Scientist: A tryptophan on a helix stands out at this site, among many histidines and arginines. The target is a DUF1990 domain-containing protein, and the design is a 72-residue minibinder.

The target sequence is: MSAAASDEGRAAARPGLTYPEVGATRAGPLPAGYRHLHVRHRLGPGDVGAVGRALLTWRVHAAARVLVDADAPVADVGVDVRTRLGVGPLRLVVPCRVVWAETGERVVGFGYGSLPGHPFVGEESFRVERDDDGVLWFVVDAFSRPAWAWLVPLAWVVPVVQHAYLRLLAHGARRLARAG

The starting binder is: KKKKLRLRIKVKGKNGPSIKVLLKVLFVARGNILLFVMSDDEDEEEEIEIVFYDEDGDEYEFEFDVDIDIDD

A model of the two together, with the target as the first chain:
Amino acid sequence: MSAAASDEGRAAARPGLTYPEVGATRAGPLPAGYRHLHVRHRLGPGDVGAVGRALLTWRVHAAARVLVDADAPVADVGVDVRTRLGVGPLRLVVPCRVVWAETGERVVGFGYGSLPGHPFVGEESFRVERDDDGVLWFVVDAFSRPAWAWLVPLAWVVPVVQHAYLRLLAHGARRLARAG
Amino acid sequence: KKKKLRLRIKVKGKNGPSIKVLLKVLFVARGNILLFVMSDDEDEEEEIEIVFYDEDGDEYEFEFDVDIDIDD
Repeated sequence: MSAAASDEGRAAARPGLTYPEVGATRAGPLPAGYRHLHVRHRLGPGDVGAVGRALLTWRVHAAARVLVDADAPVADVGVDVRTRLGVGPLRLVVPCRVVWAETGERVVGFGYGSLPGHPFVGEESFRVERDDDGVLWFVVDAFSRPAWAWLVPLAWVVPVVQHAYLRLLAHGARRLARAG
Repeated sequence: KKKKLRLRIKVKGKNGPSIKVLLKVLFVARGNILLFVMSDDEDEEEEIEIVFYDEDGDEYEFEFDVDIDIDD
């Protein structure tokens, strides 16, 4: 029996999520001690399945020109995702891992959480939802706190940047909803 | 050609929004309005709902309606 092989496998394992409340964006409640966010963007009439598939296959991110390097073509649990933020020499690789994904009749979505190297600790989820009138909504739930001490004094800027990022994603989703 | 933004903000809390919460809400609203005004998008109407979860308890809500005219 080789316990050393087991230890080496564990030592070579991918880094874990940086927070304990894994999956809280799926079922709530969002945990205390973090900034919470819930945002809904109207996408208009459309097919929740088609836009939801686009969300799960990173096409919403691509349509928003959010550069994503994902380990798999579909956002399945355990898939690592690296988002590139910034321009020119000020680029950050923002590492996340998909912690939940689901497909339903009216809702399709997934959530990913932070890995070491992420500027924030927390989880962010994206859903495409169809309401009773057949109108689609892009829904984001997130909880986060700064991972780095130098980000704490910049806390007033974070909401604006986050909302700008989410607006880009929502507009990407809207373009895909119209194309379908 | 006109573009319209409807921005609704709901803050959940126990005793009504404190001045700190109201300032945060206004700052986020200002940011969203600025981004909307600066946008080159072809969208005619945007609708955004934002909920801040300040604490458990009673819910209070206020709503901004923004009608920004953008000529093409």

How do they meet?

Colleague: All the structures and binding effects here come from computation, with no measurement behind them. The binder's second strand pairs with a target strand, its Glu47, Glu49 and Val51 making backbone hydrogen bonds to the target's Arg42, Arg40 and His38. The binder's first helix lies against the target helix carrying that tryptophan, Trp156, along with His163 and Arg167. Each round is compared with the incumbent, the best design so far.

Scientist: What does V21Q do, in the binder's first helix?

Colleague: Computed binding is essentially unchanged. Neither valine nor the more polar glutamine keeps a contact with the target, and the starting design remains the incumbent.

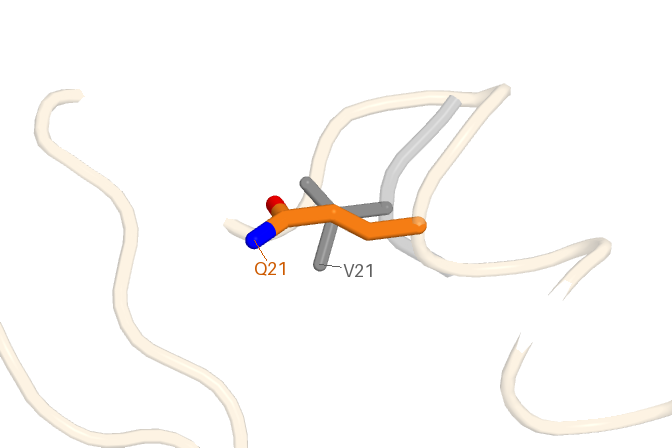
V21Q, with the old side chain gray and the new one orange; target residues, blue in close-ups, are too distant to appear here. In every panel, a dashed line is a polar contact in that particular model; the text counts only contacts that most of the models share.

Scientist: And G13A, in the first strand?

Colleague: That brings a large predicted loss. Gly13 has no lasting target contact, yet the alanine variant cannot be placed reliably. Contacts don't explain this, though the binder's fold may need glycine's small size or backbone freedom.

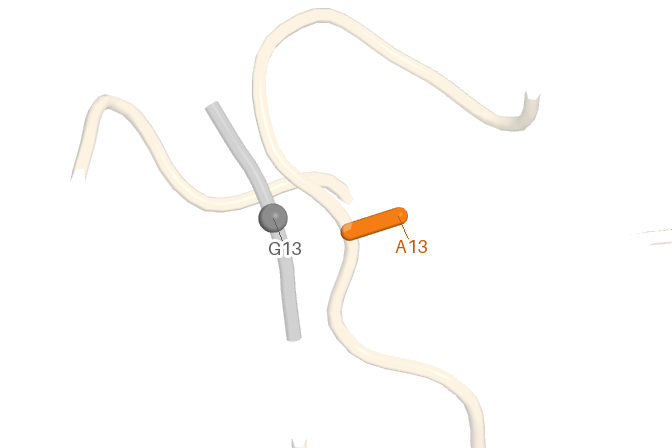
G13A laid onto the incumbent's pose, with no target residue near enough to draw.

Scientist: What about E49F, in the second strand?

Colleague: It scores far below the incumbent. Besides pairing through its backbone, Glu49 forms a salt bridge with the target's Arg40. Phenylalanine has no charge to offer that arginine, which may be why no dependable pose emerges.

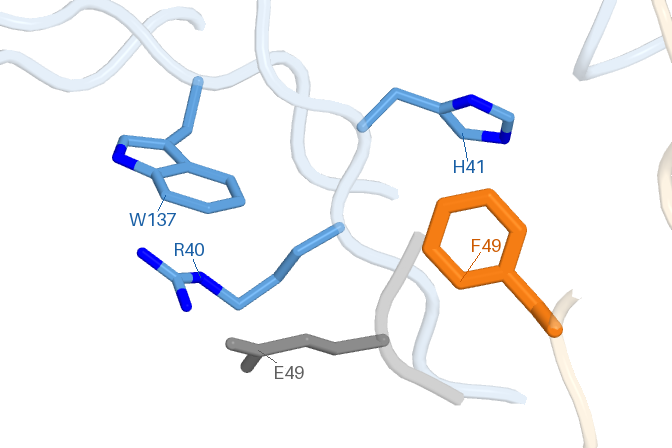
E49F overlaid on the incumbent's pose, beside target Arg40, His41 and Trp137.

Scientist: How does F36L fare, back in the helix?

Colleague: The predicted effect is negative. Phe36 only grazes the target's Arg167, and with leucine the binder's placement is uncertain. So light a contact explains little; perhaps the ring supports the binder's own packing.

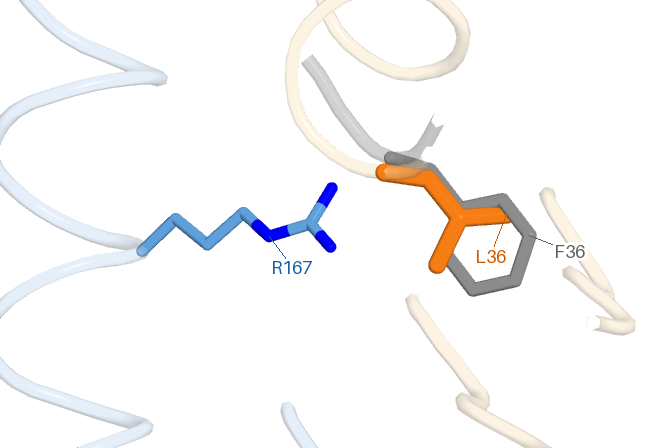
F36L beside target Arg167.

Scientist: What happens with E49R?

Colleague: Computed binding goes down sharply. A positive side chain replaces the negative partner of the target's Arg40, and the complex has no trustworthy pose. Repulsion may contribute, but since neutral phenylalanine also loses, the missing acid is the likelier common cause.

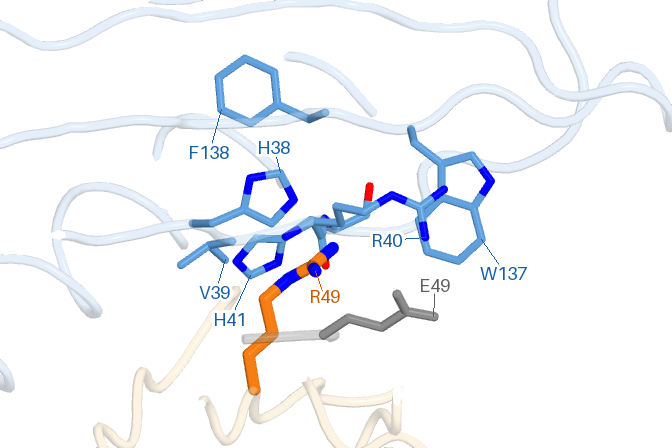
E49R set on the incumbent's pose, with target residues including His38, Arg40 and Trp137.

Scientist: And E47L+E49T+V51F together?

Colleague: The predicted loss is large. These binder positions all pair with the target strand, while Glu47 also rests against target Arg42 and Trp137, and Val51 against His38. The variant's own contacts are unresolved. Losing Glu49 fits the earlier rounds, but no single substitution can be blamed.

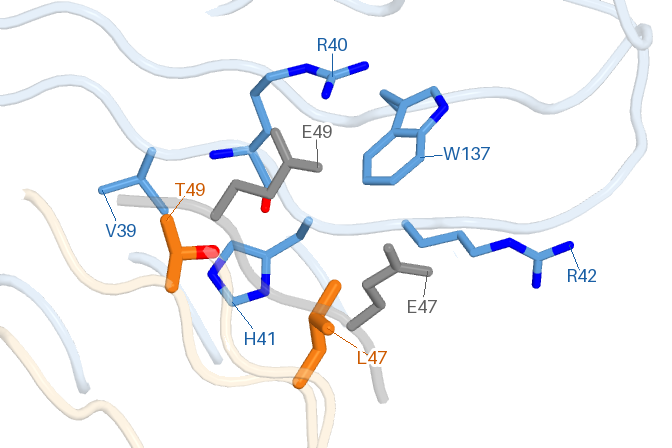
E47L+E49T from this variant, laid onto the incumbent's pose near target Arg40, Arg42 and Trp137.

Scientist: What does I48Y do, on the same strand?

Colleague: It scores below the incumbent. Ile48 sits against the target's His41, whereas the tyrosine variant has no clear placement. A larger, polar-tipped ring may fit poorly in the space that isoleucine occupies.

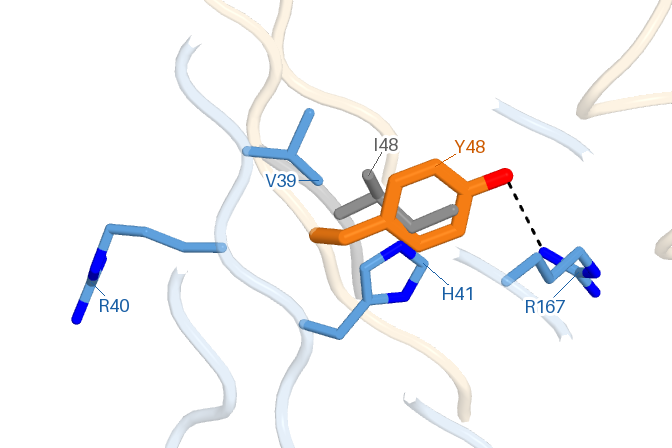
I48Y among target Val39, Arg40, His41 and Arg167.

Scientist: How about N32L, in the helix?

Colleague: Computed binding goes up markedly, making this the new incumbent. Asn32 just brushes the target's His163, while leucine packs against it. A nonpolar side chain probably covers the histidine ring better, without the cost of burying an amide. The gain comes even though the binder's Phe27 loses its contact with target Val160.

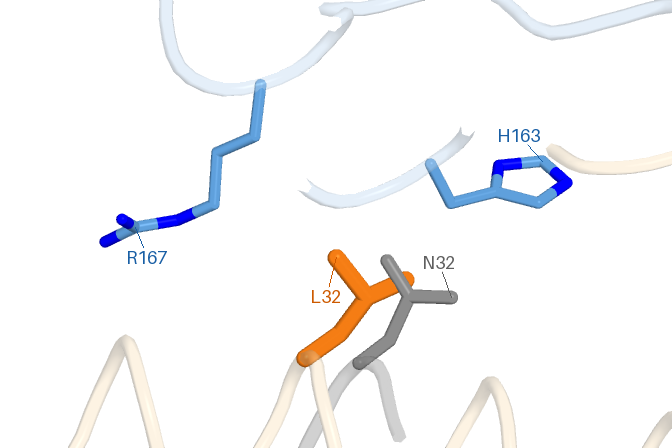
N32L beside target His163 and Arg167.

Scientist: With Leu32 in place, what does V21Q do?

Colleague: It scores about level again. Neither residue engages the target steadily, suggesting that position 21 lies outside the interface. Valine stays.

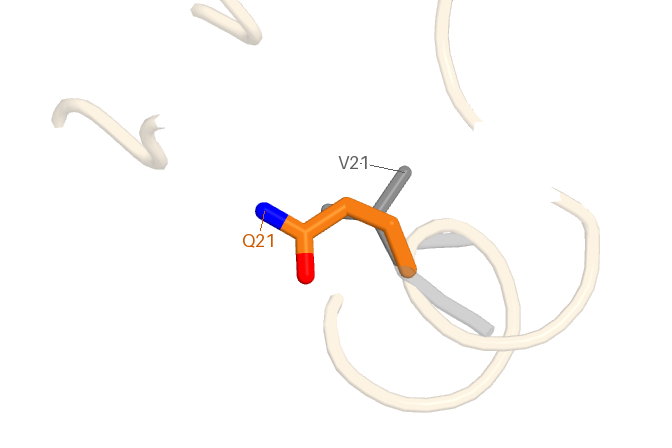
V21Q, with no target residue within drawing distance.

Scientist: What comes of F27L+D65N+I68V?

Colleague: A predicted gain, and all three carry forward with Leu32. Leu27 leans on the target's Trp156, as phenylalanine does. Binder positions 65 and 68, in the third strand, have no persistent target contact before or after. The contacts don't reveal the cause, and the credit belongs to the set.

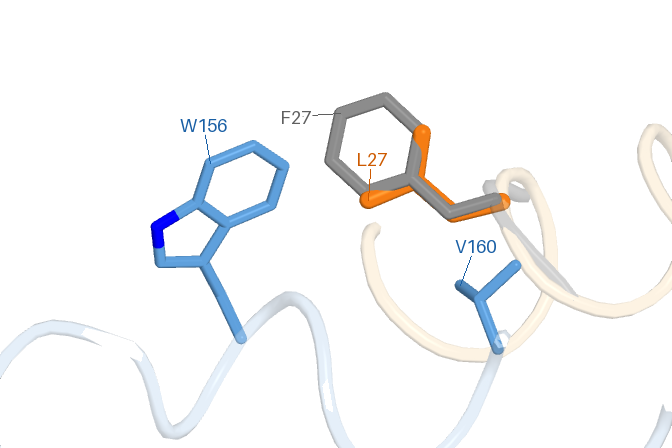
F27L beside target Trp156 and Val160.

Scientist: And E47L+E49Y+I50T?

Colleague: The predicted effect is strongly negative, with no reliable pose. In the incumbent, Glu47 and Glu49 form salt bridges with target Arg42 and Arg40, and both touch Trp137. The binder's Ile50 nestles against target Val39 and His163. Removing both acids while making position 50 smaller and more polar plausibly undermines charge pairing and packing together.

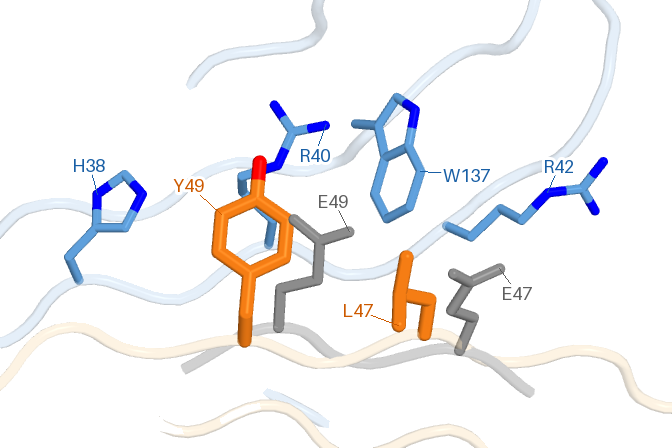
E47L+E49Y from this variant, overlaid on the incumbent's pose near target His38, Arg40, Arg42 and Trp137.

Scientist: What about L27M?

Colleague: The predicted effect is neutral. Leucine contacts the target's Trp156, while methionine reaches its Val160 instead. One hydrophobic contact seems to compensate for the other, and Leu27 is retained.

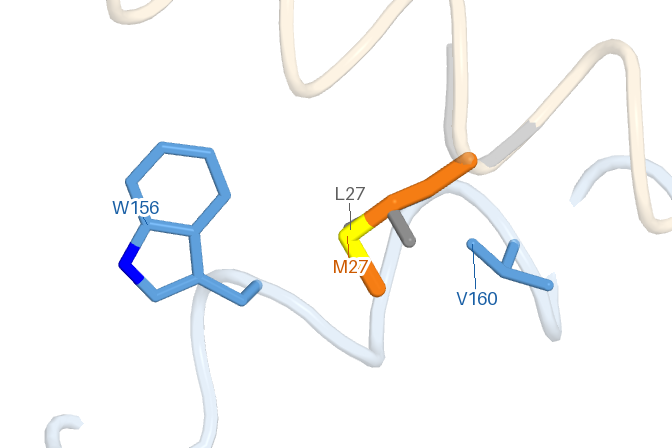
L27M with target Trp156 and Val160.

Scientist: How does D43N fare, in a binder loop?

Colleague: Computed binding holds steady. Although Asp43 forms salt bridges with target Arg174 and Arg178 in the starting design, in the incumbent it merely skims Arg178. Asparagine keeps no contact, so there is apparently little left to lose. The incumbent stands.

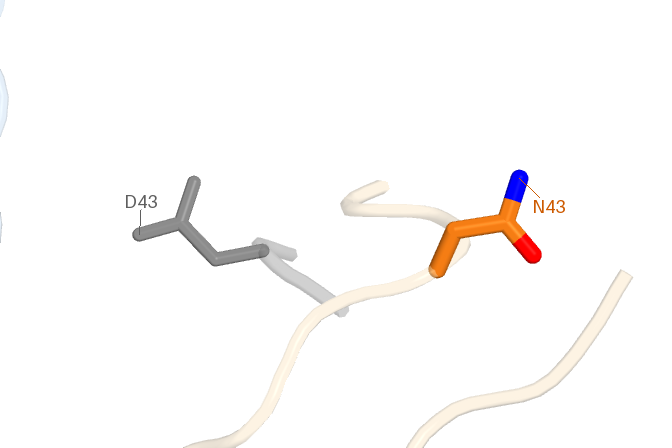
D43N, with the old binder laid onto the new pose and no target residue close enough to show.

Scientist: And D56E, another loop substitution?

Colleague: It roughly ties with the incumbent, so Asp56 stays. Aspartate lies against the target's Ala32, and the longer glutamate keeps the charge but lets that contact go. It probably contributes little.

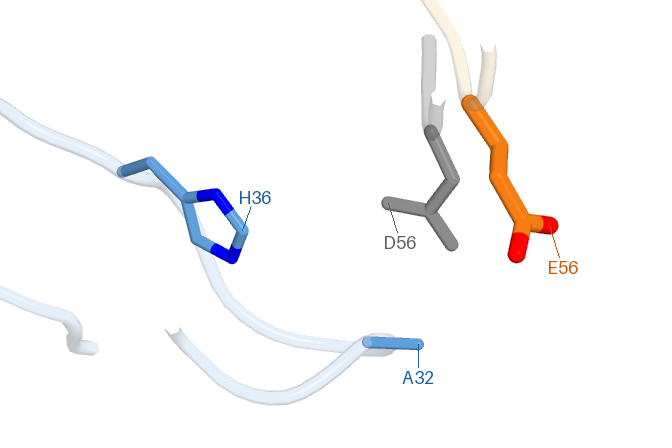
D56E near target Ala32 and His36.

Scientist: What does L35F+E46I+Y53E do?

Colleague: It scores far below the incumbent, and the binder sits differently. Leu35 contacts target Ala164 and Arg167, whereas phenylalanine meets Val160, His163 and Ala164. Glu46 has a salt bridge to target Arg167 and a hydrogen bond to His171; isoleucine can supply neither and lies against His41. Position 53 trades target His36 for Ala32. The new packing seemingly fails to replace the old interactions, though the three effects can't be separated.

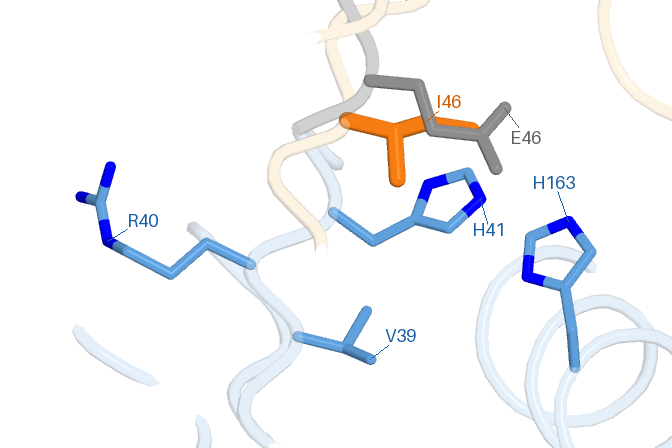
E46I, with the old binder laid onto the new pose, near target Val39, Arg40, His41 and His163.

Scientist: What happens with D43N+I48P+I50F?

Colleague: Computed binding goes down steeply, and the pose shifts. Position 48 moves from target His41 to Val39 and His163, the former partners of Ile50, while Phe50 meets target Leu37 and Pro159. Asn43 only brushes target Arg42.

Elsewhere, the binder's Lys24 and Val28 gain target Trp156, and its Asp41 gains a salt bridge to Arg174. However, Val28 loses target Val160 and His163, and Leu32 loses Arg167. Since D43N alone is neutral, the two strand substitutions are the likelier cause.

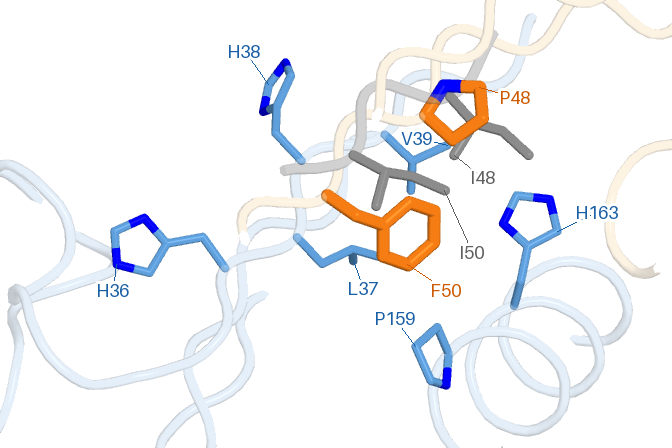
I48P+I50F, with the old binder laid onto the new pose, near target residues including Leu37, Val39, Pro159 and His163.

Scientist: And E49P?

Colleague: The predicted loss is large, and the binder has no well-defined placement. Glu49 holds target Arg40 through both backbone and side chain, and also touches Trp137. Proline lacks the acid, like every replacement tried here, and its missing backbone NH probably disturbs strand pairing too.

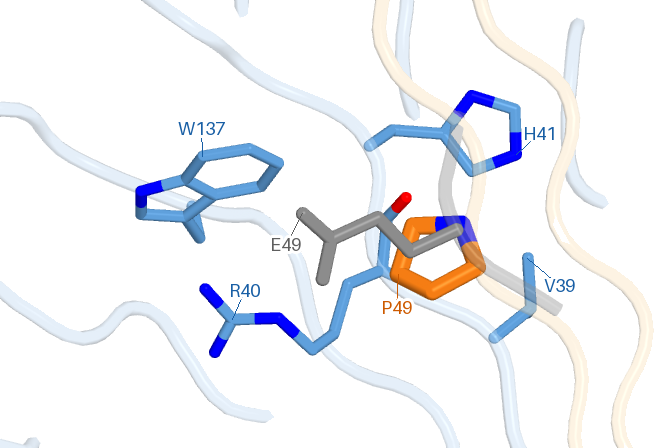
E49P placed on the incumbent's pose, beside target Val39, Arg40, His41 and Trp137.

Scientist: Which design comes out best overall?

Colleague: The one carrying F27L+N32L+D65N+I68V. It scores far above the start, with a confidently predicted interface.

Its sequence is: KKKKLRLRIKVKGKNGPSIKVLLKVLLVARGLILLFVMSDDEDEEEEIEIVFYDEDGDEYEFEFNVDVDIDD

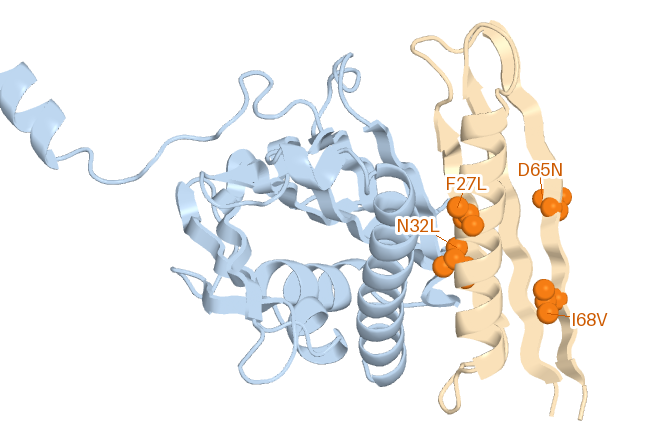
The whole final complex, with the target pale blue, the binder pale orange and side chains that differ from the start as orange spheres.

Scientist: So what does this target want from a binder?

Colleague: The predictions favor a paired strand with acids facing the target's arginines. Binder positions 47, 49 and 51 supply the backbone hydrogen bonds, while Glu46, Glu47 and Glu49 meet target Arg167, Arg42 and Arg40. The evidence is firmest for Glu49, since the other two change only in combinations. Branched nonpolar residues at binder positions 48 and 50 cover target His41, Val39 and His163, and Tyr53 rests on target His36.

On the binder's helix, they favor hydrophobic side chains: leucine or methionine at 27 near target Trp156 and Val160, valine at 28, leucine at 35 and, most clearly, leucine at 32 against target His163. Positions 21, 43 and 56 tolerate the substitutions tried.

They argue against removing the strand's acids, or putting proline or bulky rings in its middle. They also favor keeping the binder's Gly13 and Phe36, so a residue with little target contact is not necessarily free to change.